# Side-chain changes in a nanobody directed at La-related protein 1C

The target was the La-type helix-turn-helix RNA-binding domain of La-related protein 1C from Arabidopsis thaliana. Its site combined a largely helical surface with a loop near the domain's C-terminus.

Target sequence: HYQDPPLHMKLHKQIQYYFSDENLITDIYLRGFMNNEGFVPLRVVAGFKKVAELTDNIQQIVEALQNSPHVEVQGDFIRKRDNWQNWVLR

Starting nanobody (VHH): QLQLVESGGGLVQAGGSLRLSCTASGSVLAMGWFRQGPGKEREFVASINWSNGNTYYVDSVKGRFTISRDNAKNTLYLQMNSLKSEDTAVYYCAATARGGIYNPVHWGKGTRVTVSS

The predicted pose of the binder on its target:
């Protein structure tokens, strides 16, 4: 039988998708929260419907992303690791 | 090059309404509105994903502003109700489209909205 993935894997996959090239091409909303260094407040990401349905606990989000090769978390902020400069609004 | 042409700005009294329009000259993947008030940085107002129609708003405009689109006219709208003095800004249409190495956002020239008290 199919086993449901653990919460940390669901959070990890979903949040990495938001910062993927595939999503960022259309996601003016997410890009609108990027500062000049490409960082988005974690509370913004936590408020996305698919994340909020999984958890209301920011610390679980941080823990799910500690080893991500695609995003980095610094304090209360998150950004795409590679080529974040290409996605900042000018 | 993708061209974005805004219209609908003007002077309005607090509590009033305006409707902004933005027509794109070609295919878009998403469109939205940003604004820049006096002495402030440009900020996100609202956006719509062109394929699925999902809409997004900054908290300060929820319940007062409505973003919508007309696919046949390739036109984005922003209905602004219950306007406040803090809504005074130049409003910029923004769009993403396929093409380009760095996936730039395309910007209109802006349309000025002034809300008087």
């Amino acid at each position: 039988h199919y086993q449901d993935p653990p919460l940390h894997m669901k959070l990890h996959k979903q949040i990495q998708y938001y910062f993927s090239d595939e999503n960022l091409i259309t996601d003016i909303y997410l890009r609108g929260f990027m500062n000049n260094e490409g960082f988005v407040p974690l509370r913004v990401v936590a408020g996305f419907k698919k994340v909020a349905e999984l958890t209301d606990n920011i610390q679980q989000i941080v823990e799910a992303l500690q080893n991500s090769p695609h995003v980095e978390v610094q304090g209360d902020f998150i950004r795409k690791r590679d080529n974040w400069q290409n996605w900042v609004l000018r | 090059q993708l061209q974005l042409v805004e219209s609908g700005g003007g002077l309005v009294q607090a509590g009033g309404s305006l409707r902004l329009s933005c027509t794109a000259s070609g295919s878009v993947l998403a469109m939205g509105w940003f604004r820049q008030g006096p002495g402030k940085e440009r900020e996100f107002v609202a956006s719509i994903n062109w394929s699925n129609g999902n809409t997004y708003y900054v908290d300060s405009v929820k319940g007062r502003f409505t973003i919508s689109r007309d696919n046949a006219k390739n036109t984005l709208y922003l209905q602004m109700n219950s306007l406040k003095s803090e809504d005074t800004a130049v409003y910029y249409c923004a769009a993403t489209a396929r093409g380009g190495i760095y996936n730039p956002v395309h910007w209109g020239k802006g349309t000025r909205v002034t809300v008087s008290s």

Residues are numbered sequentially along each chain, not by an antibody scheme. The target's helices supplied I25, T26, I28, Y29, R31, G32, F33, N86 and W87, and the loop supplied L89 and R90. The nanobody met them with both its framework and its complementarity-determining regions (CDRs).

All structures were predicted, and every statement about binding rests on computed assessments of their interfaces rather than on measurement. Each design was made from, and compared with, the best so far, called the reference.

## 1. L29Q

Binder L29, in CDR1, lay against target I25 and T26 and was changed to glutamine. The design was predicted to bind far more weakly and was discarded. No reliable arrangement of the complex emerged, so new contacts could not be assigned. A polar amide was probably a poor substitute for leucine beside the hydrophobic I25.

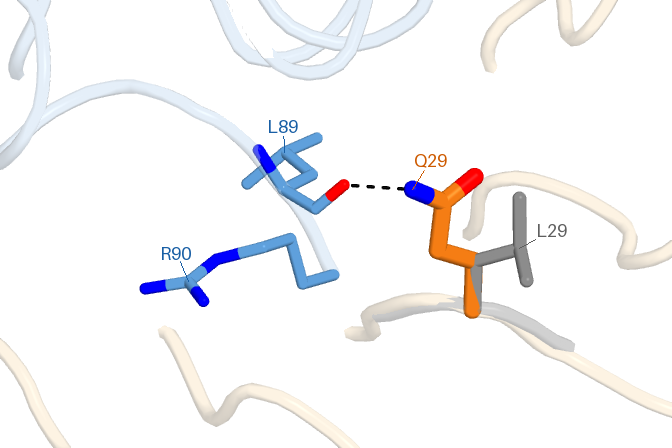
L29Q, with the old binder superposed on the new pose, showing the old side chain in gray, the new one in orange and target L89 and R90 in blue. Throughout, dashed lines are the polar contacts of just the one model drawn; the text follows the consensus of the predictions, so the two can differ.

## 2. A95V

Valine replaced binder A95, which sat at the base of CDR3 without a persistent target contact. This variant was predicted to bind more weakly, and alanine stayed. Its placement on the target was uncertain. The contacts offered no explanation, although a branched side chain may have disturbed the base of the loop.

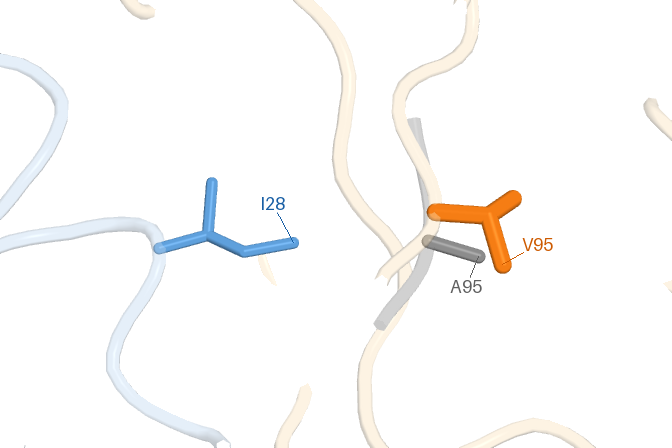
A95V, shown with target I28.

## 3. S47F and Y56I

On either flank of CDR2, binder S47 became phenylalanine and Y56 became isoleucine. The original residues had rested on target I28 and Y29, respectively. With both changes the nanobody was predicted to bind more weakly, and neither was kept. The complex could not be modelled with confidence. Crowding at I28 or loss of aromatic packing against Y29 could have been responsible.

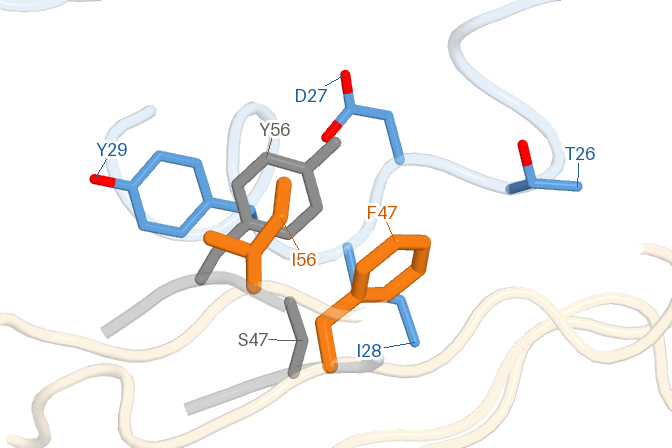
S47F and Y56I, with target T26, D27, I28 and Y29.

## 4. L29N, G32L and T96V

This design altered binder L29, which contacted target I25 and T26; binder G32, which grazed I28; and binder T96, which lay against I25 and hydrogen-bonded to its backbone. It was predicted to bind much more weakly, leaving the reference in place. No dependable pose was found. Another polar amide at position 29 echoed design 1, but the added bulk at position 32 or the lost hydroxyl at 96 could also have mattered.

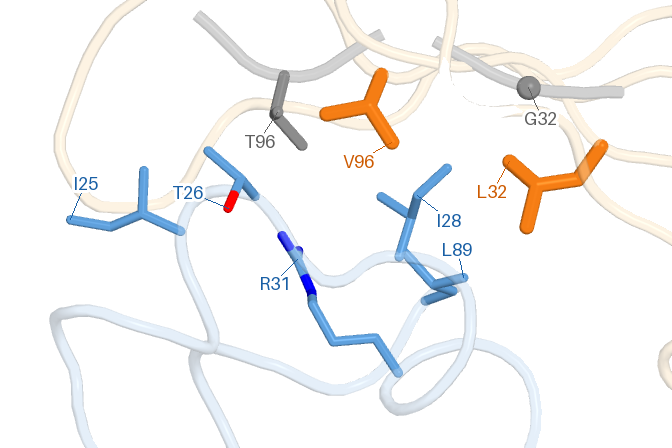
T96V and G32L, with target I25, T26, I28, R31 and L89.

## 5. A94V, A95F and Y102S

These changes all fell in CDR3, where binder A94 brushed target I28, A95 had no regular partner and Y102 leaned on target N86. Predicted binding was about the same, and the changes were not adopted.

V94 packed against I28, F95 made no steady contact, and S102 still met N86. Elsewhere, binder N49 reached target T26 and the backbones of binder I101 and N103 hydrogen-bonded to N86, while binder Y56 left target Y29. Gains and losses may have cancelled. The tolerance of phenylalanine at position 95 also argued against size alone as the explanation for design 2.

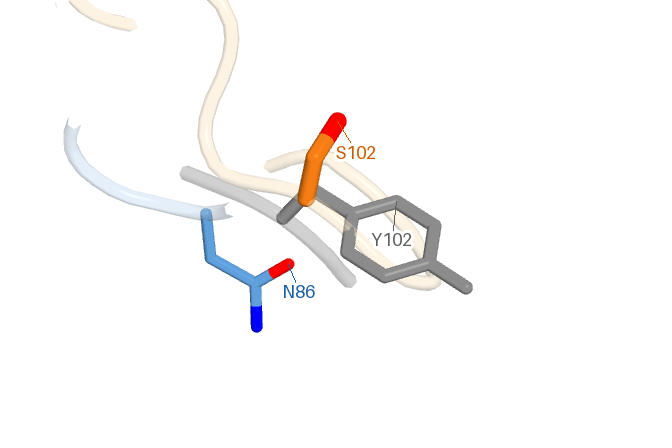
Y102S, shown with target N86.

## 6. I101L

Binder I101, a CDR3 residue with no sustained target contact, was exchanged for its isomer leucine. The variant was predicted to bind about as tightly as the reference, which was retained. L101 likewise found no partner, consistent with branching mattering little here. Binder W107 gained contact with target R90, while binder Y56 lost its contact with Y29.

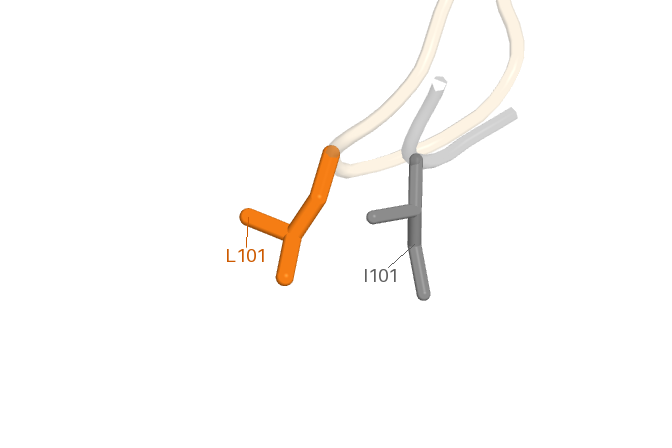
I101L, with no target residue near enough to be drawn.

## 7. A30Q, M31Y and N103E

Binder A30, which sat against target T26, and M31, which skimmed I28, were both enlarged. Glutamate also replaced binder N103, which touched target W87 and hydrogen-bonded through its backbone to R31. Predicted to bind far more weakly, the combination was dropped. It had no trustworthy pose. The larger CDR1 residues may have crowded the helix, or the new charge may have been poorly accommodated.

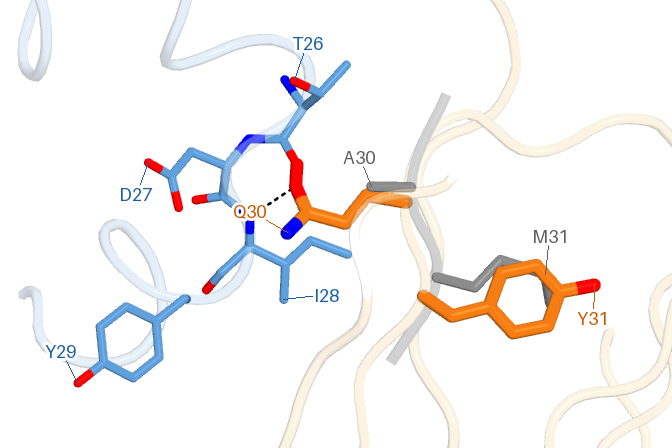
A30Q and M31Y, with target T26, D27, I28 and Y29.

## 8. T96V, G100S and N103G

Within CDR3, valine replaced binder T96, which packed against target I25 and hydrogen-bonded to its backbone. Serine replaced G100, which had no stable contact, and glycine replaced N103, the partner of target R31 and W87. The design was predicted to bind more tightly and became the reference, with all three changes carried forward.

V96 only lightly touched target I25, I28 and R31, and S100 grazed I25. G103 kept the backbone hydrogen bond to R31 but not the contact with W87. These contacts did not readily explain the gain. Glycine may have let the loop reach R31 with less strain, although no change was isolated.

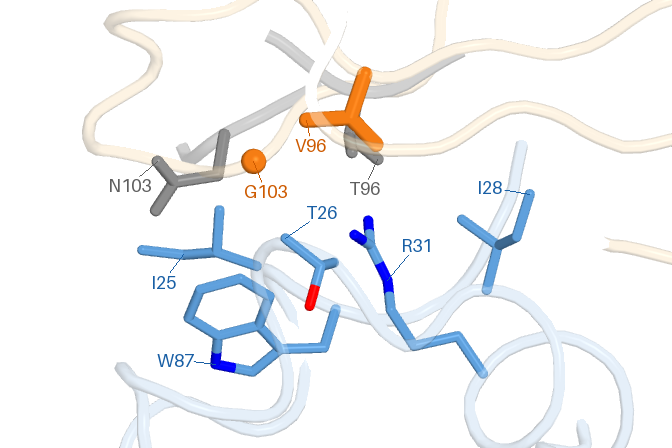
T96V and N103G, with target I25, T26, I28, R31 and W87.

## 9. G103Q

Binder G103, whose backbone hydrogen-bonded to target R31, was changed to glutamine. The prediction, with some doubt, was that this design would bind more weakly, so glycine remained. Q103 made only glancing contact with R31. Binder Y102 gained packing and a hydrogen bond with target D21, and binder P104 met R90, but these apparently did not compensate for the lost backbone bond.

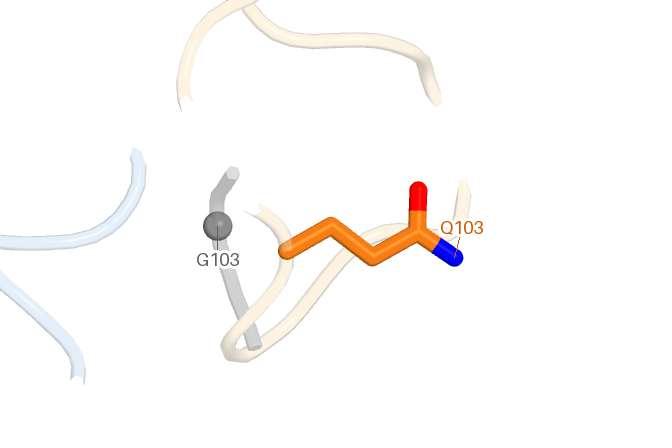
G103Q, with the old binder superposed on the new pose and no target residue close enough to draw.

## 10. V105E

Near the end of CDR3, binder V105 rested on target L89 and was replaced by glutamate. The resulting nanobody was predicted to bind more weakly and was set aside.

E105 instead lay against target R90 and hydrogen-bonded to its backbone. Binder F34 lost target L89, L29 lost T26 and Y56 lost Y29, while binder F44, N49 and I101 gained target F33, T26 and I25, respectively. A charge beside L89 probably disrupted its hydrophobic surroundings and shifted the wider interface.

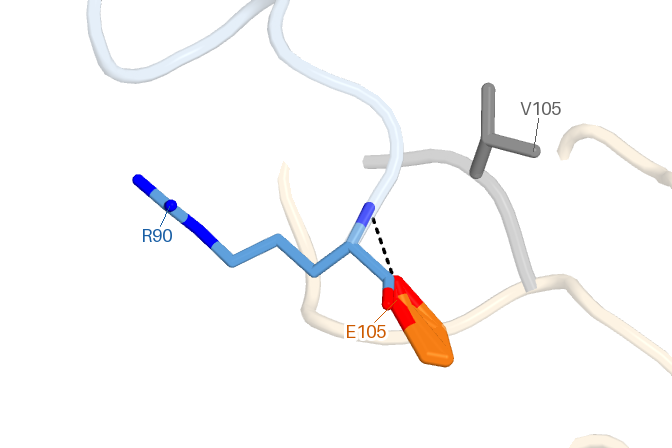
V105E and target R90, with the old binder superposed on the new pose.

## 11. S47Y, Y56I and G103E

The changes here affected binder S47 and Y56, which contacted target I28 and Y29, and binder G103, with its backbone bond to R31. Together they gave a design predicted to bind much more weakly, and the reference stood. Its pose was too uncertain to interpret. The result resembled design 3, with an aromatic residue at 47 and isoleucine at 56, and design 7, with glutamate at 103, so several penalties may have combined.

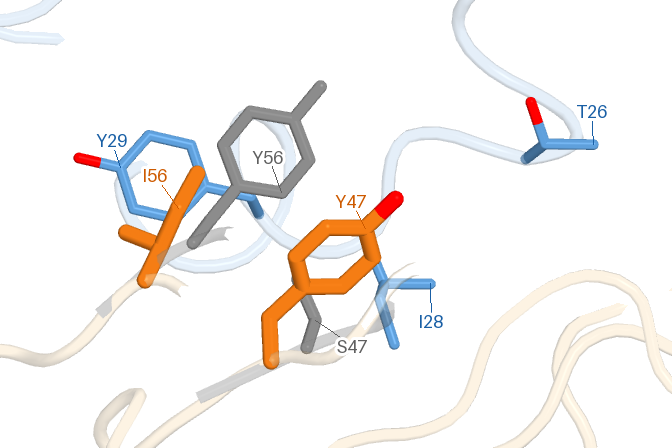
S47Y and Y56I, with target T26, I28 and Y29.

## 12. S100G and G103N

Binder S100, which brushed target I25, and G103, which bonded to R31, reverted to their starting identities while V96 remained. This partial reversal was predicted to bind more weakly and was not kept.

G100 had no steady contact, and N103 lay against I25 without the bond to R31, although binder Y102 gained a hydrogen bond to target N86. V96 alone therefore seemed insufficient for the full gain in design 8. S100, G103 or both contributed, with design 9 tentatively pointing to the glycine.

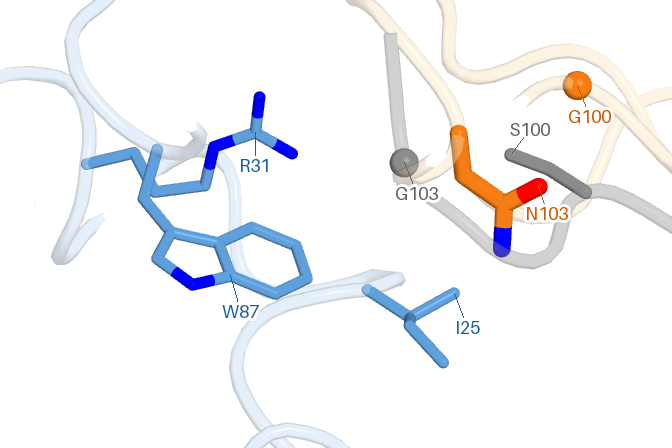
G103N and S100G, with target I25, R31 and W87.

## 13. S51G and R98A

Binder S51 in CDR2 and R98 in CDR3, neither in regular contact with the target, were trimmed to glycine and alanine. The nanobody was now predicted to bind more tightly, and both changes entered the reference.

Neither new residue engaged the target, so the contacts left the gain unexplained. Removing a positive charge may have suited a site bearing R31 and R90, or glycine may have eased a turn in CDR2.

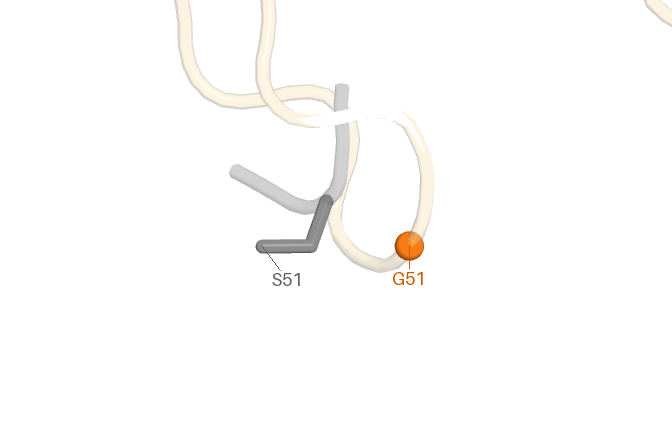
S51G, with no target residue within drawing distance.

## 14. N52T

Threonine was substituted for binder N52, another CDR2 residue without a lasting target contact. Predicted binding was essentially unchanged, and asparagine was retained. T52 also stayed clear of the target, which plausibly accounted for the tolerance. Elsewhere, binder L29 lost contact with target I25.

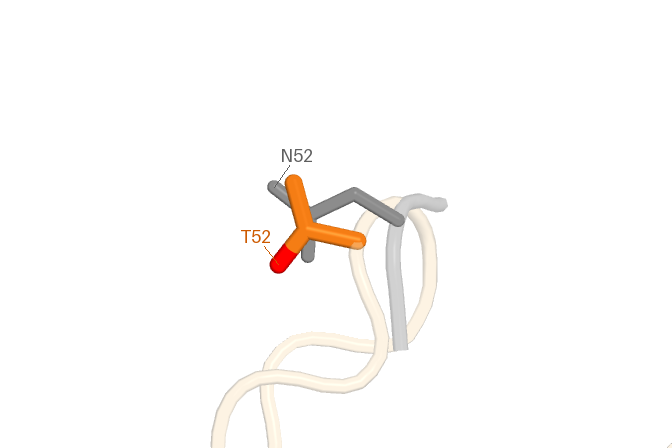
N52T, with no target residue close enough to appear.

## 15. P104L

Binder P104, in CDR3, made marginal contact with target R31 and was changed to leucine. This design was predicted to bind more tightly and replaced the reference. L104 had no persistent target contact, and binder L29 lost I25, so new packing did not explain the result. Removing proline's constraint may have helped the neighbouring binder residues G103 and V105 settle against the target.

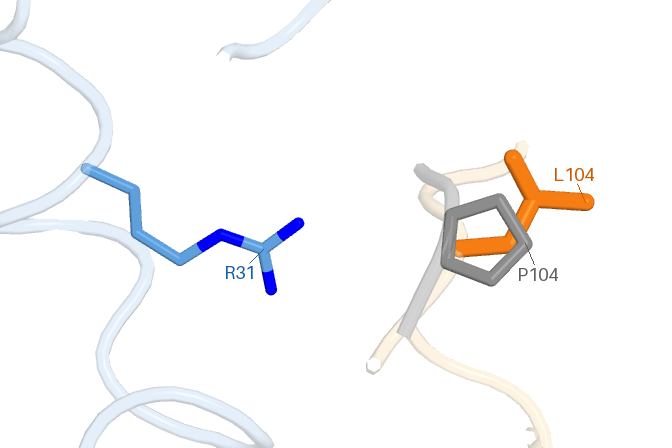
P104L, shown with target R31.

## The final design and the target's preferences

Design 15 was the best overall, carrying S51G, T96V, R98A, G100S, N103G and P104L. It was predicted to bind far more tightly than the starting nanobody, although confidence in its modelled interface was moderate.

Final sequence: QLQLVESGGGLVQAGGSLRLSCTASGSVLAMGWFRQGPGKEREFVASINWGNGNTYYVDSVKGRFTISRDNAKNTLYLQMNSLKSEDTAVYYCAAVAAGSIYGLVHWGKGTRVTVSS

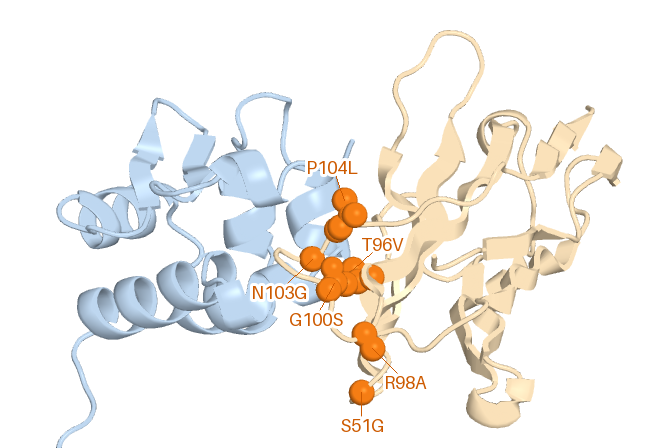
The final complex, with the target in pale blue, the binder in pale orange and side chains that differ from the start as orange spheres.

The predictions favored a largely hydrophobic and aromatic binding face. Binder F44 covered target I28 and Y29, with Y56 also against Y29. Binder F34, V105 and W107 gathered around target L89, and F34 also met target G32. Binder L29 and A30 lay on target T26, and the small S47 on I28. Hydrogen bonds joined binder R42 to the backbone of target R90, binder N49 to T26, and the backbone of binder G103 to R31. Because F34, R42, F44, N49 and W107 were never varied, their roles rested on modelled contacts alone.

The predictions disfavored a polar amide at binder position 29, glutamate at 105 and valine alone at 95. Larger residues at 30, 31, 32 and 47, isoleucine at 56 and glutamate at 103 were also suspect, but appeared only in combinations. The favored approach was to preserve the nonpolar contacts, probably keep glycine at 103, and adjust nearby loop residues, where the predicted gains arose with little new direct contact.